Mutating an antibody Fv against a Saccharopolyspora zinc finger protein

The target is a zinc finger protein from Saccharopolyspora, possibly just one domain of it.

Target sequence: MRETVYWLVGPGAKVRHAVEFAPGTFPGGQLLPTVCHRWIKVPFAGRGAAIDAITDRCHDCTDSVRPHQPCEVTWNA

Starting Fv: VH: EVKLLESGPGLVAPSESLSITCTISGFSITKNYVSWIRQPPGKGLEWLGVIAPYGFTSFNSLFKSRLSITRDNSKSQVFLEMDSLQTDDTAMYYCAKSGPNQPIAYWGQGTSVTVSS VL: EIVMTQSPKFMSTSIGDRVNITCKATQNIDDYVTWYQQKPGQSPQALIFLASKRATGVPARFTGSGSGTDFTLTINNVKSEDLADYFCLQHSSTVSTFGSGTKLEIK

In silico complex, binder last:
């Protein structure tokens, strides 16, 4: 495994998207591209319980990630 | 300093293929998104597609059957290939880099492509 | 695919005027809209991101508003250097789409 994707939930989202950067690198509200090429916001601090409860993953991101077999990390706030 | 420079054939015959090279300096194409956009003369912008840091690609559905985006990481180059050109594919072609909070932030100067017999 | 309907197509205005340019999306895209300015003979440059936030170096007379499906770029106190084409871009889906563009002319 030489590449890592991070599964995170943007504000108001109901599924996790894979991003190619560690979310802690960027402040809440900053726009990040996802592996499926949607652009989402980094979630704001202090919303962890509601965000952590969302476990479903975007199908487009899942399909893109699967052939590459990266290291996968679930990001929790 | 971020720089993107498009280099293409200028003139292409109908039904032939287009190949444009985006030569990049000032950033890593393995850490940034590079998009392709075109602008027909006197008209608006058309998003063609994108290549992600890990090599994932996405294409405009109107063009997806005829487009390919690839790259050579060692040369810092991104390539646009388009098949079966017609006269309405005449346009200025741009490559562009994403930036903080901006899907398309830094644009090349563009290269003009004319499709004519 | 998400279509961005931009209006007006053309606008002629005077220095000091206030101009509104709109984009309407075919579905909810939250605030995932970027506005671009393209001066004659130049490549486009970003003005507003996330519907309402000014890009670095953009004058305060440029403002953006809206969310969901309806978005507006407002140019207050128009200056001669604002002669340009203006485009919105949605980036909510796997395929990004531009609005058709607005040509702004200064009388």
């Amino acid at each position: 495994m030489r590449e890592t994707v991070y599964w995170l939930v943007g504000p108001g989202a109901k599924v996790r998207h894979a991003v190619e950067f560690a979310p802690g690198t960027f402040p809440g509200g900053q726009l990040l591209p996802t592996v499926c090429h949607r652009w989402i916001k980094v979630p704001f601090a202090g919303r962890g319980a509601a965000i952590d409860a969302i476990t479903d993953r975007c199908h487009d991101c899942t399909d893109s990630v699967r052939p590459h077999q990266p290291c996968e990390v679930t990001w929790n706030a | 300093e971020v720089k993107l420079l498009e280099s293409g054939p200028g003139l292409v015959a109908p039904s032939e293929s287009l190949s444009i090279t985006c030569t990049i300096s000032g950033f890593s194409i393995t850490k940034n998104y590079v998009s392709w956009i075109r602008q027909p003369p006197g008209k608006g912008l058309e998003w063609l597609g994108v290549i992600a840091p890990y090599g994932f690609t996405s294409f405009n559905s109107l063009f997806k059957s005829r487009l390919s985006i690839t790259r050579d990481n060692s040369k810092s180059q991104v390539f646009l290939e388009m098949d079966s050109l017609q006269t309405d594919d005449t346009a200025m072609y741009y490559c562009a880099k994403s930036g903080p909070n901006q899907p398309i932030a830094y644009w090349g100067q563009g290269t003009s492509v004319t499709v004519s017999s | 695919e998400i279509v961005m309907t931009q209006s007006p197509k053309f606008m002629s205005t005077s220095i000091g005027d206030r101009v509104n340019i709109t984009c309407k999306a075919t579905q909810n895209i939250d605030d995932y809209v970027t506005w671009y300015q393209q001066k004659p003979g130049q490549s486009p440059q970003a003005l507003i991101f996330l519907a309402s936030k000014r890009a670095t170096g953009v004058p305060a007379r440029f403002t953006g508003s809206g969310s969901g499906t309806d978005f507006t770029l407002t140019i207050n106190n128009v200056k001669s250097e604002d002669l340009a084409d203006y485009f919105c871009l949605q980036h909510s889906s796997t395929v990004s789409t531009f609005g058709s563009g607005t040509k702004l002319e200064i009388k």

The site runs along the strands and loop from Leu31 to Lys41, with Glu3, Val5, Glu20 and the helical residues Asp60 and His68 alongside. Antibody residues carry a VH or VL label and are numbered sequentially along each chain; unlabelled residues belong to the target. All structures and binding outcomes here are computed, and none has been measured. Each candidate is built on the baseline, the best design up to that point.

The first candidate is VH Pro100→Leu/VH Asn101→Thr/VL His91→Tyr. In CDR-H3, the proline grazes Gln30 and the asparagine hydrogen-bonds to the Leu31 backbone. The histidine, in CDR-L3, rests on Trp39 and pairs with it backbone to backbone. Checked in silico, this looks like a downgrade, and the starting design stays. No reliable pose emerges. The shorter threonine may fall short of Leu31, though any of the mutations could be responsible.

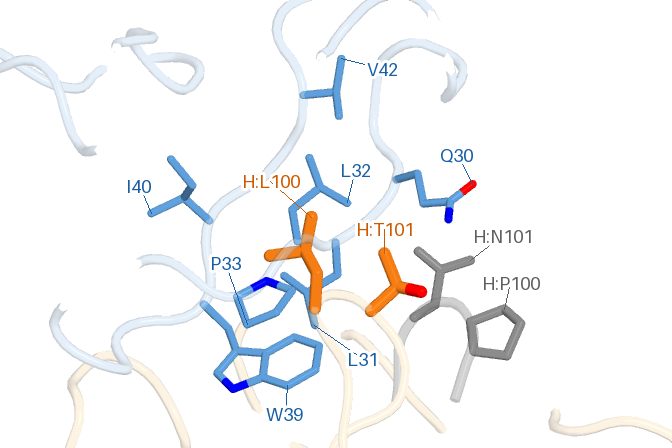
VH Pro100→Leu/VH Asn101→Thr overlaid on the earlier pose near Gln30, Leu31 and Trp39, with old side chains gray, new ones orange and target residues blue. Throughout, dashed lines are the polar contacts of just the one model drawn; the description keeps to bonds found in a majority of the models.

VH Ser98→Pro changes a CDR-H3 residue that lies against Trp39. With this mutation, predicted binding comes out stronger than for the baseline, and it is carried forward. The proline still sits on Trp39, but contacts shift elsewhere. VH Tyr33 gains a hydrogen bond to the Val35 backbone and packs on His37, VH Tyr54 reaches Val35, and VH Phe56 leaves Glu20, Val35 and His68. Proline offers the indole a nonpolar ring and restricts the backbone, which may help seat the loop.

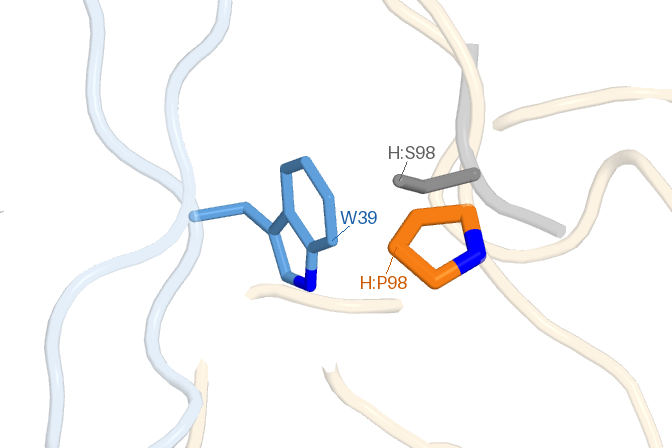
VH Ser98→Pro beside Trp39.

Next is VH Tyr54→Arg/VH Asn101→Asp/VL Leu50→Gly. The CDR-H2 tyrosine lies among Val5, Glu20, Val35, Val65 and His68. The asparagine touches Gln30 and bonds to the Leu31 backbone, while the CDR-L2 leucine covers Leu31 and Lys41. Seemingly, this variant's predicted affinity is far lower than the baseline's, so it is dropped. The model cannot place it with confidence. Plausibly, arginine suits the valines poorly, aspartate cannot donate a side-chain hydrogen bond, and glycine leaves Leu31 uncovered.

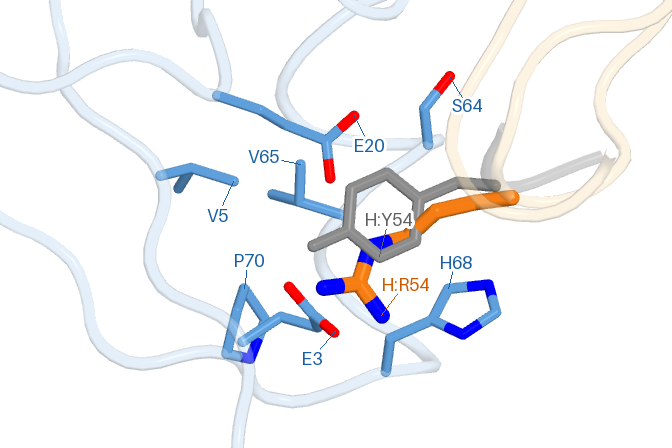
VH Tyr54→Arg overlaid on the earlier pose near Glu3, Val5, Glu20 and His68.

In VH Phe56→Leu/VL Ser96→Gly, the CDR-H2 phenylalanine being replaced now rests on Cys36 and Asp60, and the CDR-L3 serine only brushes His37. The in silico check shows a downgrade, leaving the baseline unchanged. There is no dependable pose to inspect. Leucine may lack the breadth of an aromatic ring, or glycine may loosen CDR-L3.

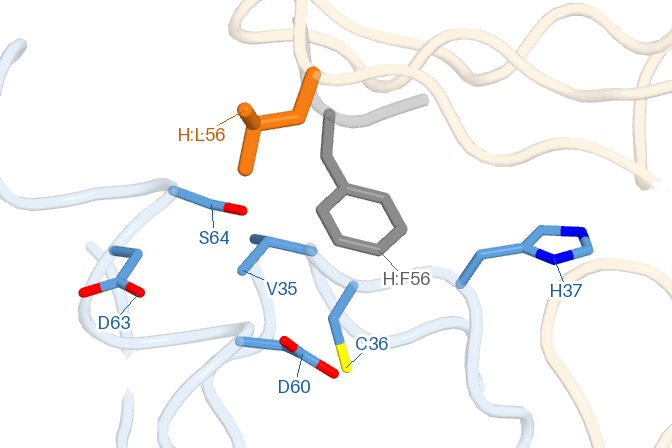
VH Phe56→Leu overlaid on the earlier pose near Cys36, His37 and Asp60.

VL His91→Tyr/VL Thr94→Leu/VL Ser96→Val reworks CDR-L3. The histidine packs against Leu31 and Trp39, and the serine skims His37. The threonine sits against Cys36 and Arg38, with its backbone bonded to His37. With these mutations, modelled binding comes out much weaker, and the baseline holds. The complex has no well-defined arrangement. All three side chains grow larger and greasier, which may crowd a loop lying close to the polar His37 and Arg38.

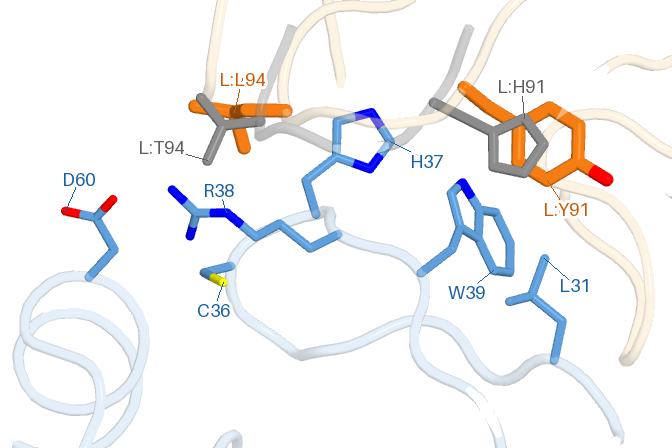
VL Thr94→Leu/VL His91→Tyr near Leu31, His37, Arg38 and Trp39.

VH Ala52→Met/VH Phe56→Tyr/VH Ser58→Val falls within CDR-H2. The alanine hardly reaches Val35, the phenylalanine lies on Cys36 and Asp60, and the serine has no stable partner. Computed affinity appears higher than the baseline's, so this candidate takes over. Methionine packs on Val35 and His37, tyrosine on Val5, Val35 and His68, and valine on Cys36 and His37. VL Thr94 also reaches Asp60, while VH Tyr33 loses its bonds to the Thr34 and Val35 backbone and VH Tyr54 leaves Val35. Fuller nonpolar cover of Val35 through His37 probably outweighs those losses, though no single mutation can be credited.

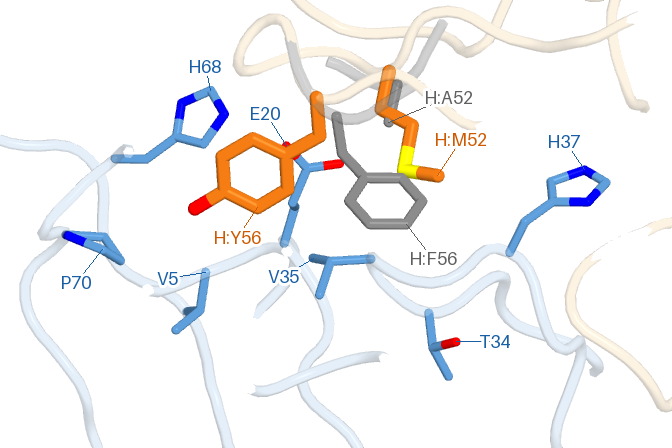
VH Phe56→Tyr/VH Ala52→Met near Val5, Val35, His37 and His68, with the old binder overlaid on the new pose.

VH Pro53→Ala/VH Tyr54→Gln alters the tip of the same loop. The proline touches Glu20. The tyrosine packs on Glu3, Val5 and Glu20, bonds through its side chain to the Thr4 and Glu20 backbone, and bonds to Glu20 through its own backbone. Checked in silico, the pair looks like an upgrade and joins the baseline. Glutamine keeps those hydrogen bonds while giving up Val5. Alanine packs on Phe21 and makes a backbone hydrogen bond to Glu20. Removing proline frees a backbone NH, a likely contribution, although the two mutations are not tested apart.

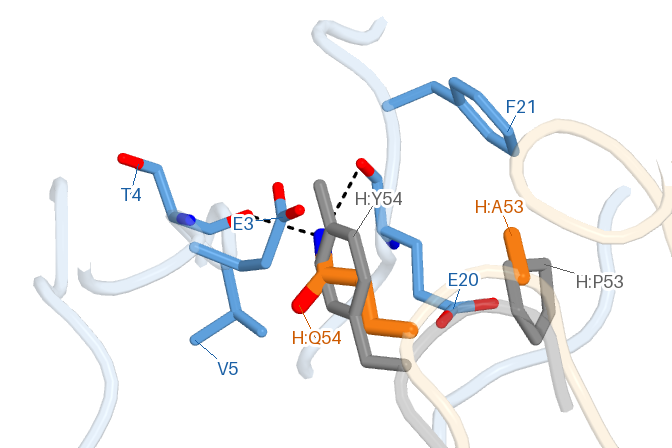
VH Tyr54→Gln/VH Pro53→Ala near Glu3, Thr4, Glu20 and Phe21.

VH Pro100→Ser/VL Asp31→Ala replaces the proline at the edge of Gln30 and a CDR-L1 aspartate that forms a salt bridge with Lys41. With both in place, predicted binding comes out far weaker, and neither is kept. No trustworthy pose results. Alanine cannot pair with the lysine's charge, which makes it a natural suspect, but serine could also relax CDR-H3.

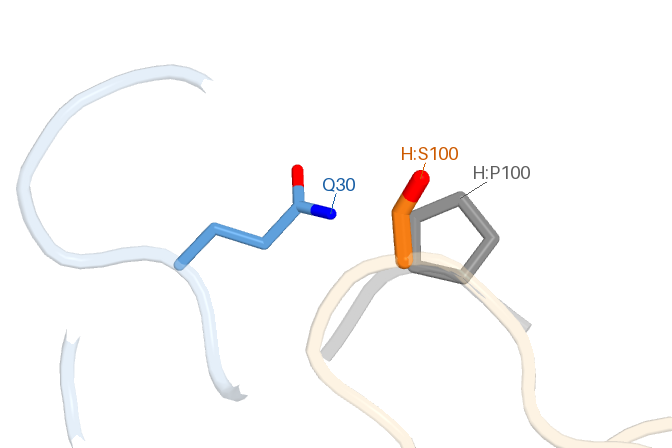
VH Pro100→Ser overlaid on the earlier pose beside Gln30.

VH Ala53→Val/VH Pro98→Tyr revisits the alanine that meets Glu20 and Phe21 and the proline on Trp39. The variant's expected affinity seems about the same as that of the baseline, which stays. Valine retains the backbone bond and adds packing on Glu20. Tyrosine keeps Trp39 and both packs on and hydrogen-bonds to His37. Meanwhile, VH Pro103 loses Leu31, VL Tyr32 loses Ile40 and VL Leu50 loses Lys41, so the gains and losses may cancel.

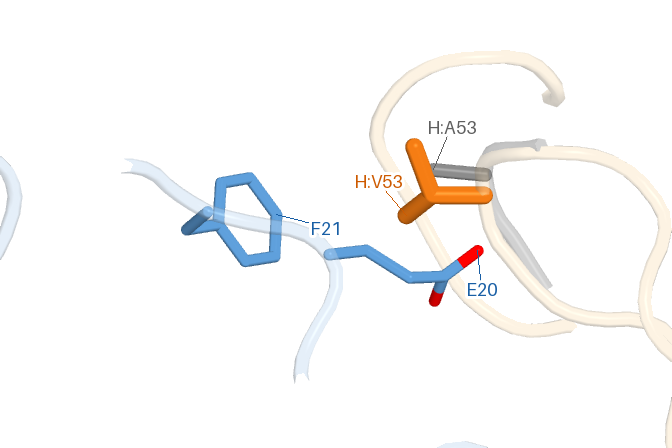
VH Ala53→Val beside Glu20 and Phe21.

VL His91→Ser shrinks the residue that contacts Leu31 and Trp39 and pairs with the Trp39 backbone. In silico, it looks like a wash, and histidine is retained. Serine keeps the backbone pairing and the Trp39 contact but misses Leu31, and VL Leu50 slips off Lys41. The main chain probably matters more here than the ring. Tyrosine at this position may have been too bulky, though it was never tested alone.

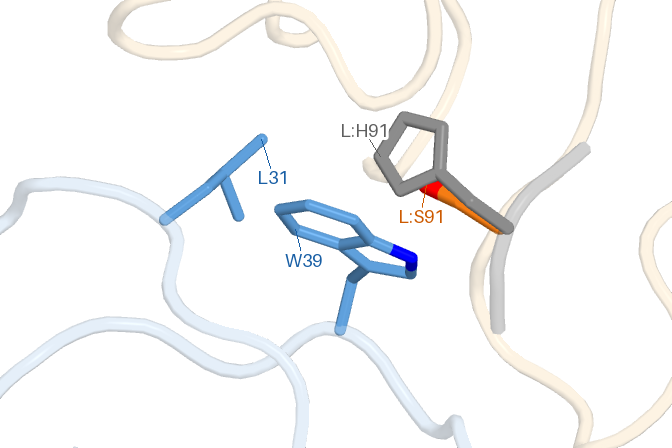
VL His91→Ser beside Leu31 and Trp39.

VH Gln54→Leu swaps the glutamine that lies against Glu3 and Glu20 and bonds to the Thr4 and Glu20 backbone. With leucine, computed binding comes out far weaker than for the baseline, so glutamine stays. The packing survives, as does the bond from the residue's own backbone, but the side-chain hydrogen bonds vanish. This single mutation suggests that the target's exposed backbone needs a polar partner, which tyrosine and glutamine both supply.

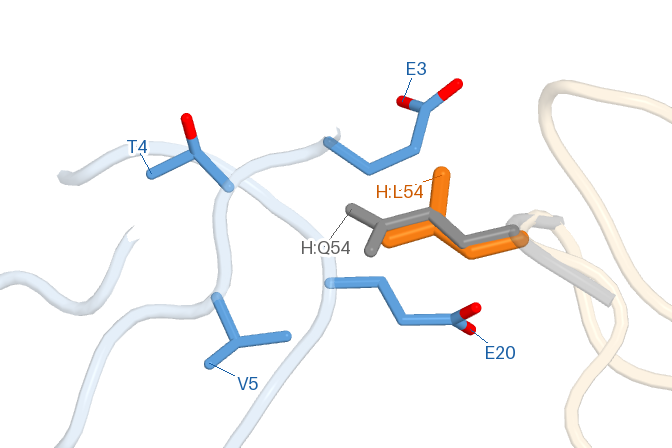
VH Gln54→Leu near Glu3, Thr4, Val5 and Glu20.

VH Pro100→Asn/VL Leu50→Tyr changes the proline skirting Gln30 and the leucine over Leu31 and Lys41. Predicted affinity appears lower than the baseline's, and the pair is set aside. Asparagine finds no lasting contact, whereas tyrosine keeps the leucine's packing and adds hydrogen bonds to the Gly29 and Leu31 backbone. The contacts do not explain the decline. The proline may be shaping CDR-H3, since every candidate replacing it has fared worse, albeit always with other mutations.

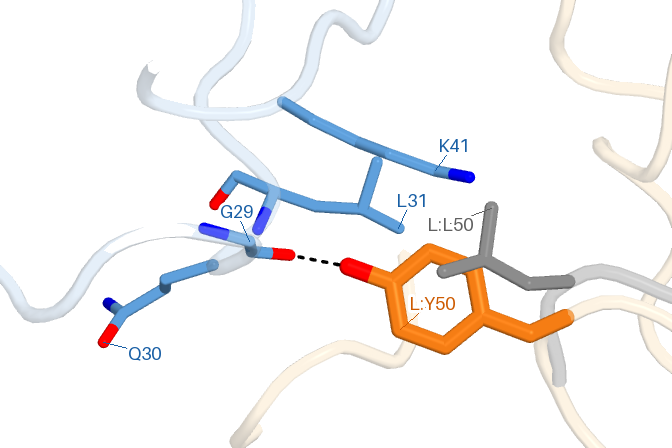
VL Leu50→Tyr near Gly29, Leu31 and Lys41.

VL Leu50→Lys/VL Ser96→Glu puts charges in place of that same leucine and the serine bordering His37. Checked in silico, this looks like a large downgrade and goes no further. The pose is too uncertain to read. The new lysine may repel Lys41 and cover Leu31 poorly, and the glutamate could be costly to bury.

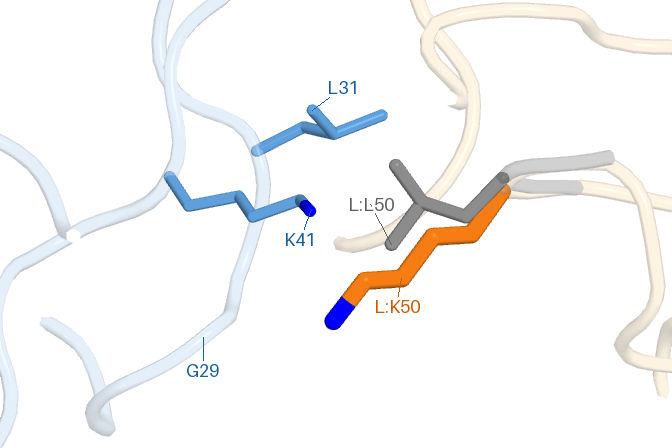
VL Leu50→Lys overlaid on the earlier pose near Gly29, Leu31 and Lys41.

In VH Val58→Ile/VH Pro103→Asn/VL Tyr32→Phe, the original valine contacts Cys36 and His37, the CDR-H3 proline contacts Leu31 and Trp39, and the CDR-L1 tyrosine spans Leu31, Ile40 and Lys41. With this set, modelled binding comes out much weaker, so the baseline stands. Isoleucine keeps the valine's partners. Asparagine hydrogen-bonds to His37 and Trp39 but leaves Leu31, and phenylalanine holds only Leu31. VH Tyr33 gains bonds to Glu20 and the Pro33 backbone, while VH Asn101 loses Gln30, VL Leu50 loses Lys41 and VL His91 loses Leu31. The new hydrogen bonds apparently cannot make up for thinner packing around Leu31 and Lys41.

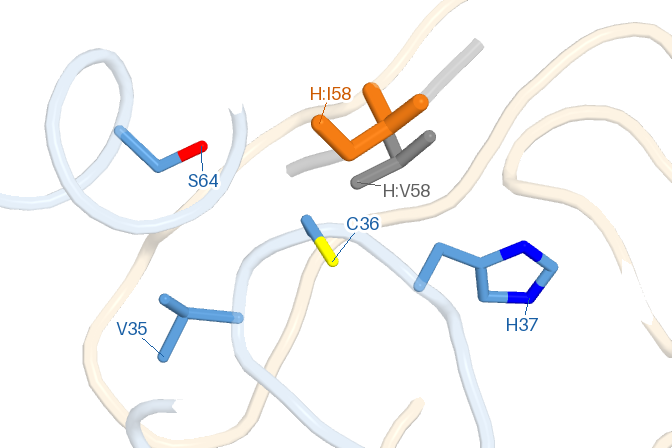
VH Val58→Ile near Val35, Cys36, His37 and Ser64.

VL Val33→Leu enlarges a CDR-L1 residue with no persistent target contact. Seemingly, predicted affinity is about the same as the baseline's, and valine remains. Leucine does not engage the target either, which probably explains the lack of effect.

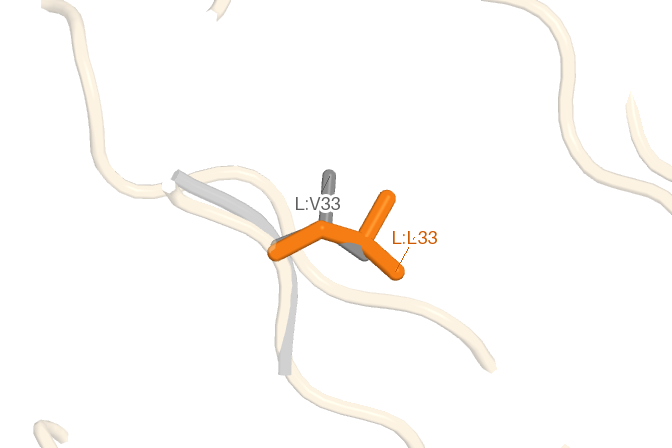
VL Val33→Leu, with no target residue near enough to be drawn.

The best design overall carries VH Ala52→Met/VH Pro53→Ala/VH Tyr54→Gln/VH Phe56→Tyr/VH Ser58→Val/VH Ser98→Pro, with VL unchanged. It is predicted to bind far better than the starting Fv, and its interface is modelled with confidence.

Final Fv: VH: EVKLLESGPGLVAPSESLSITCTISGFSITKNYVSWIRQPPGKGLEWLGVIMAQGYTVFNSLFKSRLSITRDNSKSQVFLEMDSLQTDDTAMYYCAKPGPNQPIAYWGQGTSVTVSS VL: EIVMTQSPKFMSTSIGDRVNITCKATQNIDDYVTWYQQKPGQSPQALIFLASKRATGVPARFTGSGSGTDFTLTINNVKSEDLADYFCLQHSSTVSTFGSGTKLEIK

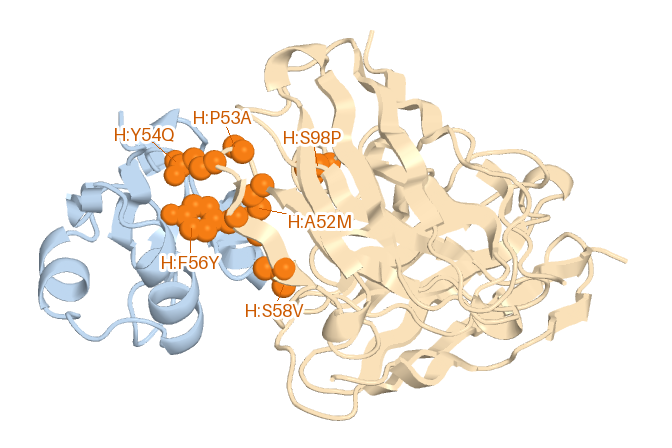
The whole final complex, with the target pale blue, the binder pale orange and side chains that differ from the start as orange spheres.

For this target, the predictions favor a polar CDR-H2 tip flanked by nonpolar packing. VH position 54 needs a side chain such as glutamine that can hydrogen-bond to the Thr4 and Glu20 backbone, and position 53 suits a small residue with a free backbone NH. VH Met52, VH Tyr56 and VH Val58 together cover Val35 through His37, with the tyrosine extending to Val5 and His68.

Around Leu31 and Trp39, the models favor the compact rings of VH Pro98 and VH Pro103, along with the hydrogen bond from VH Asn101. Lys41 is best met by the acidic VL Asp31, with VL Tyr32 and VL Leu50 packing beside it. VL position 91 accepts histidine or serine, both keeping the backbone pairing with Trp39, and VL Thr94 fits against Cys36, Arg38 and Asp60.

The clearest thing to avoid is a purely nonpolar side chain at VH position 54. Less certainly, because these mutations came in groups, the predictions disfavor replacing VH Pro100, adding bulk to CDR-L3, removing the acid or adding a positive charge near Lys41, and trading packing on Leu31 for extra hydrogen bonds.